# Mutating a minibinder against a viral TNase-like protein

The target is a TNase-like domain-containing protein from Florenciella sp. virus SA2.

Target sequence: MKHLCRVRCNKKNPDHALDSCEYNNCEKFVPDISRGKIVKCYDGDTVTLATIIDGKRVRFNIRMLGYDCAEIRSKDPQEKRVATWAKSYITNMIFGKIVNVSKNKGYDKYGRLLLELEYNGNNVNEIMLETWGVSYFGGHKDKINWNMWDENGKKNNK

Starting binder: QDPYDKDGRTPEEYQQALDESDRQFARLQRAAARGDLAKVQALLSENYDLPGYSFDMVQQLARQQ

The two are predicted to dock like this:
Amino acid sequence: MKHLCRVRCNKKNPDHALDSCEYNNCEKFVPDISRGKIVKCYDGDTVTLATIIDGKRVRFNIRMLGYDCAEIRSKDPQEKRVATWAKSYITNMIFGKIVNVSKNKGYDKYGRLLLELEYNGNNVNEIMLETWGVSYFGGHKDKINWNMWDENGKKNNK
Amino acid sequence: QDPYDKDGRTPEEYQQALDESDRQFARLQRAAARGDLAKVQALLSENYDLPGYSFDMVQQLARQQ
């Protein structure tokens, strides 16, 4: 804010601010999203968030931070069932709802924003981790026993 | 290793899966918008990419076109 007057006073070339841009003094752009509407659920850990930026309706593919879910296109029939149940669960919870963004870790290599979401005062990512997700990162997801889930979630294990 | 990696799929391979899901979702939206309930039910029962949506959610899609 303090520099707005100096910019106006010094602006004989409207491109002066652009002329000062260099590769090393410019950050990669990550949108600062505070809330949006969930307009599609691809699976239990990937959804689409819609919001307004500069007066335009835009959407982003979202990877939910902090957990992984069964793969919807797995060749393992039980993994497919678990994936469908997890997708149904998150869809029923947040599809068509306005959510808050509580963390944003930028883009992954697939062009998805890595977000943590809040709905009705609840952390959606934590709920999913406790119900349909696993905290497995960079590990051996192929060692997960998908028979530990049924249509009601993780089976009780005592 | 990247914890959000998709089993060594390239970004292009993953994007193809997302694009296919988007195409099937668009088919569902169009069927809902024209009130074609038989097509809606067929799409929900036959596609990998569409299970998980209830009929009430599909009606919501029709109203938002």
């Amino acid at each position: 804010m303090k520099h707005l007057c100096r910019v106006r006073c010094n602006k004989k070339n409207p491109d002066h601010a652009l002329d000062s841009c260099e590769y090393n003094n410019c950050e990669k752009f990550v949108p600062d999203i505070s809330r949006g509407k969930i307009v599609k659920c691809y699976d239990g850990d990937t959804v689409t968030l819609a919001t307004i930026i500069d007066g335009k309706r835009v959407r982003f593919n979202i990877r939910m931070l902090g957990y992984d879910c069964a793969e919807i296109r797995s060749k393992d029939p039980q993994e497919k069932r678990v994936a469908t149940w997890a997708k149904s669960y998150i869809t029923n919870m947040i599809f068509g709802k306005i959510v808050n963004v509580s963390k944003n870790k930028g883009y992954d290599k697939y062009g998805r924003l890595l977000l943590e979401l809040e709905y009705n005062g609840n952390n959606v990512n934590e709920i999913m981790l406790e119900t349909w997700g696993v905290s497995y990162f960079g590990g051996h997801k192929d060692k997960i026993n998908w028979n530990m889930w049924d249509e009601n979630g993780k089976k009780n294990n005592k | 290793q990247d914890p959000y990696d998709k089993d060594g799929r390239t970004p292009e391979e993953y994007q193809q899966a997302l694009d296919e899901s988007d195409r099937q979702f668009a088919r569902l939206q169009r069927a809902a918008a024209r009130g074609d309930l038989a097509k809606v039910q067929a799409l929900l029962s036959e596609n990998y990419d569409l299970p998980g949506y209830s009929f009430d959610m599909v009606q919501q899609l029709a109203r938002q076109q």

Every structure and outcome here is a prediction, with no measured affinity behind it.

Step 1. P51Q is predicted to be helpful. The binder's loop proline hydrogen bonds through its backbone to target K87. Glutamine keeps that bond and also reaches T84 on the same target helix, packing against it and forming a hydrogen bond. The added reach or a more flexible loop may explain the gain. Q51 is carried forward.

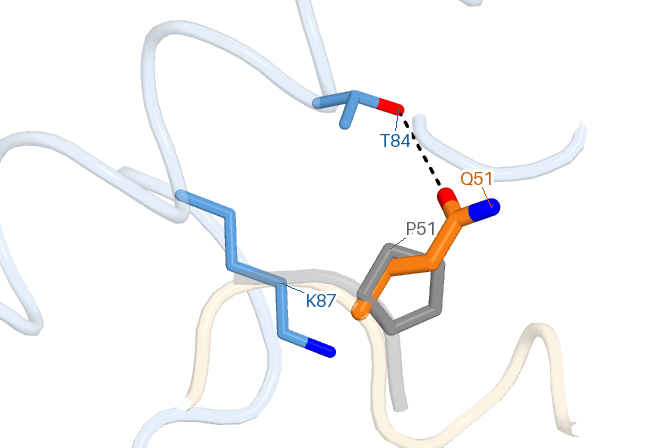
P51Q beside target T84 and K87, with the old side chain in gray, the new one in orange and target residues in blue. Throughout, dashed lines are the polar contacts of just the one model drawn; the text goes by what most predictions agree on, which may be fewer bonds.

Step 2. Together, Q1G/K6L/D49E/L61I are predicted to help. Binder position 6 trades salt bridges with target D43, D45 and E71 for packing on Y110 and R112 and a backbone hydrogen bond to Y110. E49 keeps the salt bridge to target R73, I61 still rests on F95, and position 1 loses a glancing contact. Binder Q64 also gains a hydrogen bond to the backbone of target V39. No single mutation can take the credit, and all four stay.

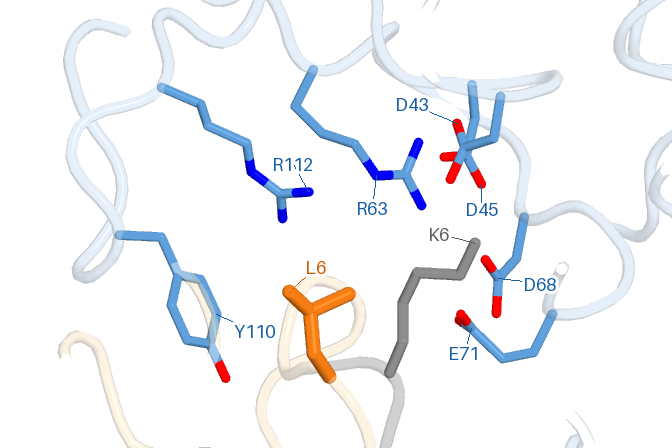
K6L among target D43, D45, R63, D68, E71, Y110 and R112.

Step 3. E49N is predicted to be very harmful. The neutral asparagine keeps this loop position's backbone bond to target K87 but loses the salt bridge to R73, and nearby binder Q51 loses its own bond to K87. The negative charge probably anchors the loop, so E49 remains.

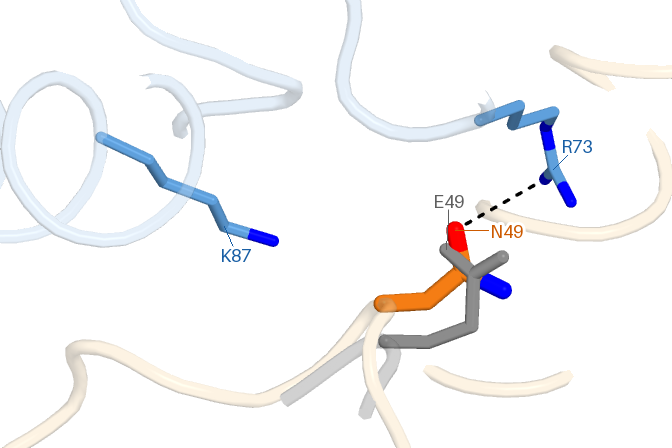
E49N with target R73 and K87.

Step 4. For P3R/Y48L/M57Y/Q60T, the prediction is strongly harmful. Binder position 3 moves from target Y136 to F137, L48 loses the tyrosine's packing on K80, and T60 loses a faint contact with F95 and G96. Y57 keeps the methionine's partners and adds a hydrogen bond to target N92, yet the set is dropped. The blame cannot be divided.

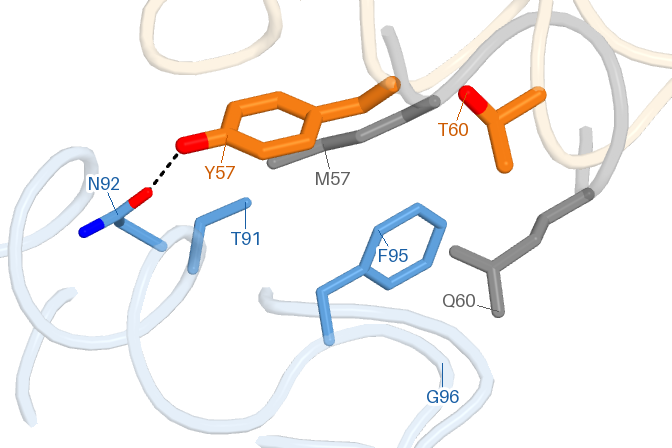
M57Y and Q60T near target T91, N92, F95 and G96.

Step 5. M57K also comes out as very harmful in the prediction and is discarded. From the binder's third helix, lysine packs on target T91, N92 and F95 just as methionine does, but burying a charge beside an aromatic ring is likely costly. Farther away, binder R9 loses its salt bridge to target E71.

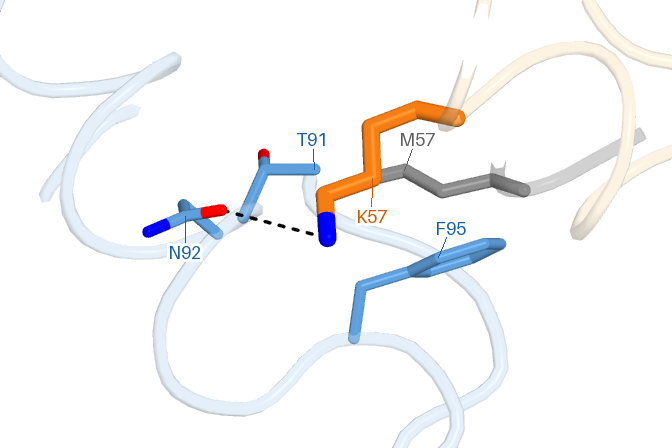
M57K against target T91, N92 and F95.

Step 6. R9Y is predicted to be harmless, about level with the best design so far. Tyrosine gives up the salt bridge to target E71 and keeps this loop position's backbone hydrogen bond to Y110. That salt bridge therefore seems dispensable, and an unlikely cause of the harm in step 5. With nothing gained, R9 stays.

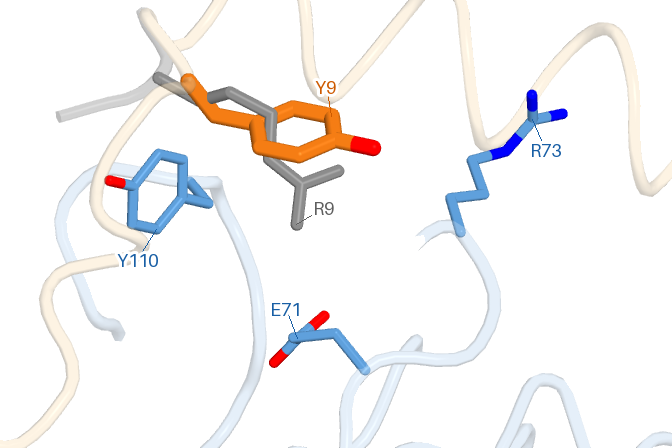
R9Y near target E71, R73 and Y110.

Step 7. Q64A is predicted to do harm. Near the end of the binder's third helix, glutamine hydrogen bonds to the backbone of V39 in a target strand. Alanine is too short and has no polar group to offer, which plausibly explains the loss. Q64 is retained.

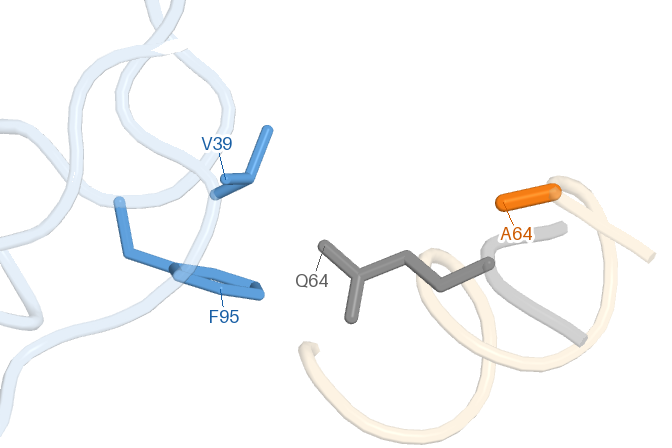
Q64A near target V39 and F95.

Step 8. The combination R9A/Y14P/I61V/Q64L is predicted to be severely harmful and is set aside. V61 still packs on target F95, but A9, P14 and L64 lose steady contact, and binder Y4 loses its hydrogen bonds to target G66 and R112. Y14P is a natural suspect, since it removes a ring packed on target Y110 and R112 and puts proline in the first helix, but it is not tested alone.

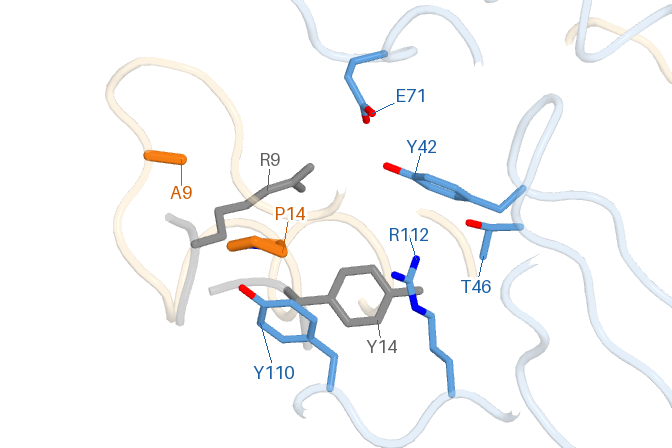
Y14P and R9A with target Y42, T46, E71, Y110 and R112.

Step 9. E20F is harmful, according to the prediction. Neither side chain at this position in the binder's first helix touches the target steadily, so the contacts offer no explanation. E20 stays.

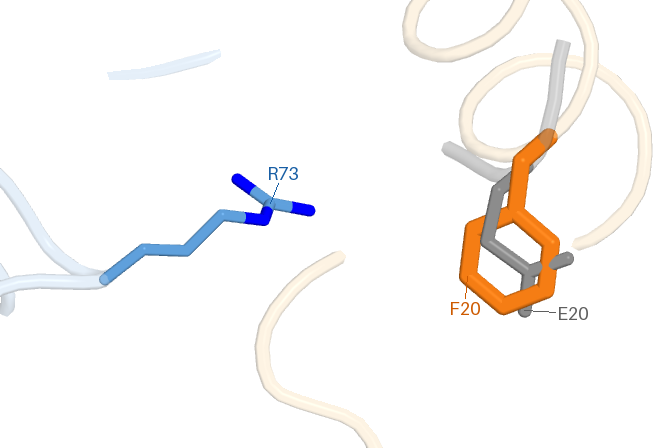
E20F with target R73.

Step 10. R9M/S21F/E49A/Q51L is predicted to be very harmful and is not kept. The model cannot place this binder with confidence, so its new contacts are unknown. The mutations remove the charges that pair with target E71 and R73, replace the glutamine on T84, and put a bulky ring where a small serine meets K40 and Y42. Step 3 suggests that losing E49 contributes.

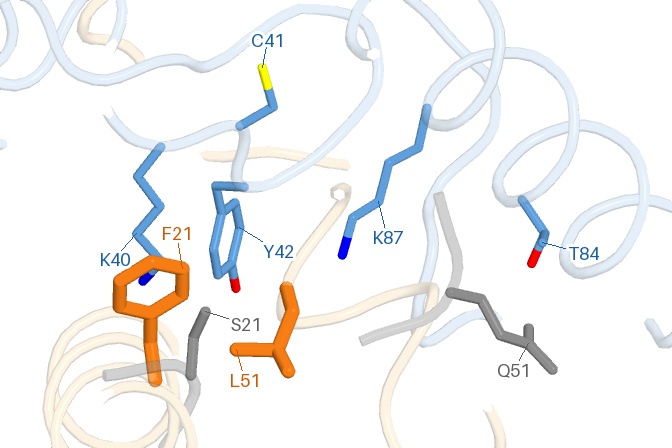
S21F and Q51L laid onto the earlier design's pose, with target K40, C41, Y42, T84 and K87.

Step 11. With M57N, the predicted effect is harmful, though less so than with lysine. The shorter, polar asparagine still touches target F95 but no longer packs on T91 or N92. Both results suggest that this patch favors a long, nonpolar side chain, and M57 is kept.

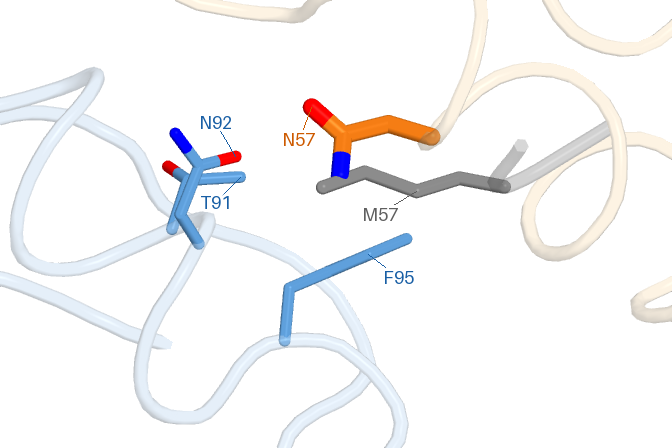
M57N beside target T91, N92 and F95.

Step 12. G1Q, which restores the binder's original first residue, is predicted to be helpful. Neither residue makes steady contact with the target. Binder F25 gains packing on target F95, but the contacts do not show how a change at the terminus would cause that. This becomes the best design so far.

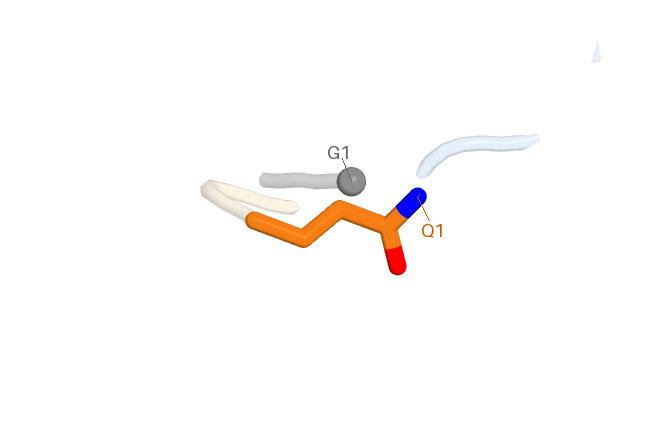
G1Q with the old binder laid onto the new pose and no target residue close enough to draw.

Step 13. Another reversal, L6K, is predicted to be harmless. Lysine keeps the backbone bond and packing with target Y110, but sits near the like charge of R112, where leucine packs. Binder Y14 regains a hydrogen bond to R112. L6 stays, although the tie hints that the gain in step 2 owes more to D49E or L61I.

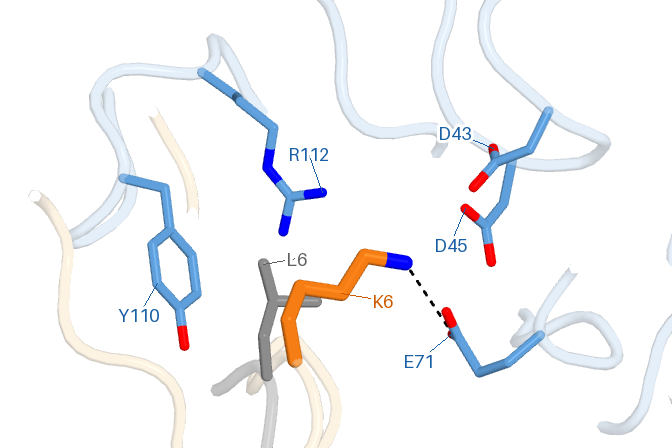
L6K with target D43, D45, E71, Y110 and R112.

Step 14. L6K/Y48F/Q51P/Q64S is predicted to be highly harmful and is dropped. K6 leaves target Y110 for a salt bridge with D45, while F48 still packs on R73. P51 touches T84 but loses the backbone bond to K87, and S64 makes no bond to V39. Steps 1 and 7 point toward positions 51 and 64, without isolating them here.

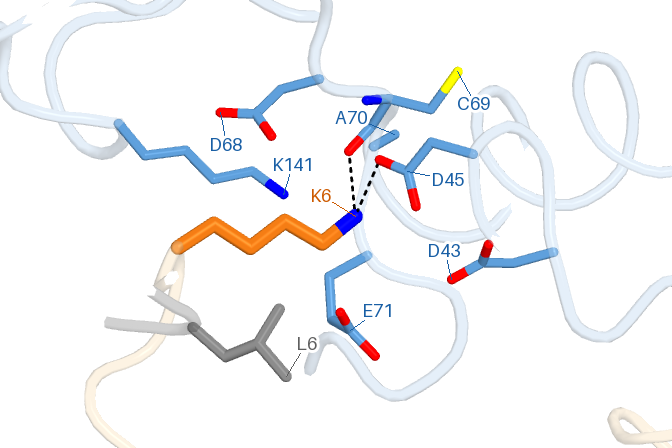
L6K with the old binder laid onto the new pose, near target D43, D45, D68, C69, A70, E71 and K141.

Step 15. L50Q does great harm in the prediction, though both side chains only graze target K87. The losses appear nearby: binder Q51 gives up its bond to K87, and Y53 loses both its hydrogen bond to the C41 backbone and its packing on F95. Leucine may hold this binder loop in shape, and it is retained.

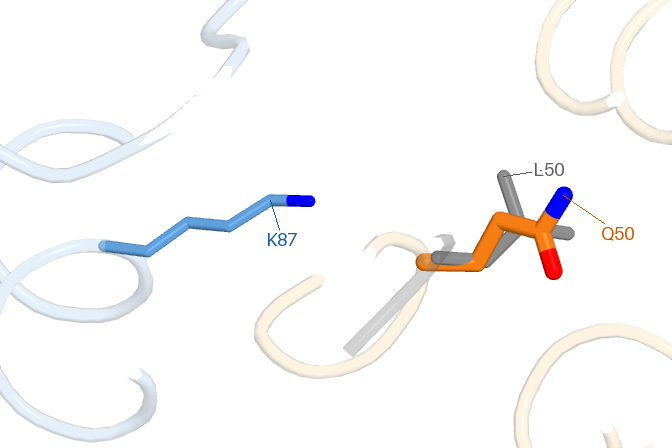
L50Q beside target K87.

Step 16. Q60W is predicted to be very harmful. Glutamine in the binder's third helix packs on target F95, whereas tryptophan only brushes F95 and K37. The large ring may fit poorly at this edge of the interface, so Q60 stays.

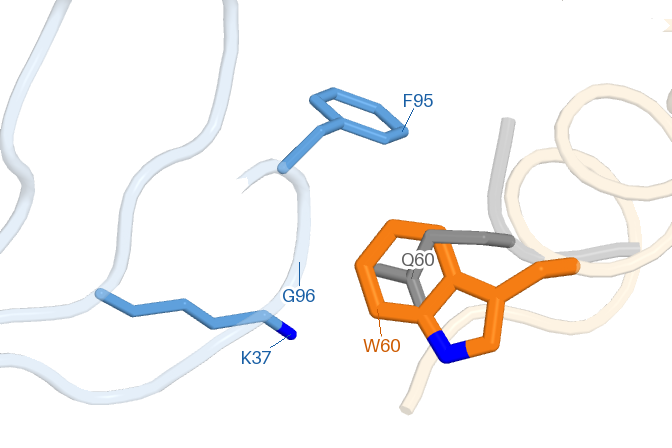
Q60W near target K37, F95 and G96.

The best design overall comes from step 12 and differs from the start by K6L/D49E/P51Q/L61I. It is predicted to be far better than the starting binder, with a confidently modelled interface.

Final binder: QDPYDLDGRTPEEYQQALDESDRQFARLQRAAARGDLAKVQALLSENYELQGYSFDMVQQIARQQ

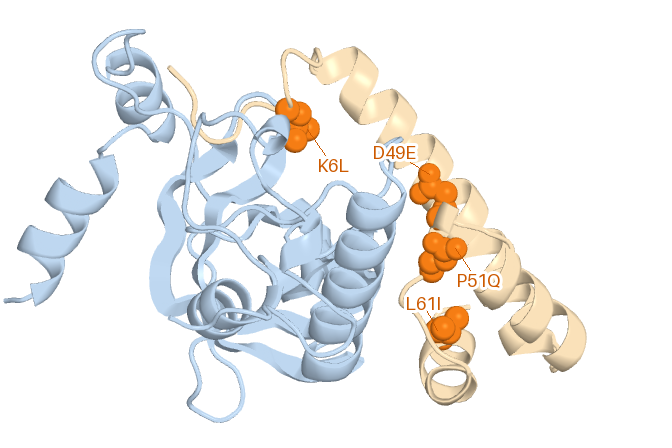
The final complex, with the target in pale blue, the binder in pale orange and the side chains that differ from the start as orange spheres.

What does this target want? The predictions favor nonpolar packing around target T91 and F95, supplied by binder Y53, M57 and I61 with F25 alongside, and glutamine at binder positions 60 and 64 to meet F95 and the V39 backbone. In the adjoining binder loop, they favor an acid at 49 facing target R73, leucine at 50, and glutamine over proline at 51, with backbone bonds to target K87.

The rest of the modelled interface is less well tested. Binder Y4, D5, L6, P11 and Y14 gather around target K109, Y110 and R112, while L18, S21 and D22 meet K40 and Y42. Position 6 accepts leucine or lysine, and position 9 arginine or tyrosine.

The predictions disfavor a neutral residue at binder position 49, lysine or asparagine at 57, a polar replacement at 50, tryptophan at 60 and alanine at 64. Even away from steady contact, they prefer glutamine to glycine at position 1 and glutamate to phenylalanine at 20.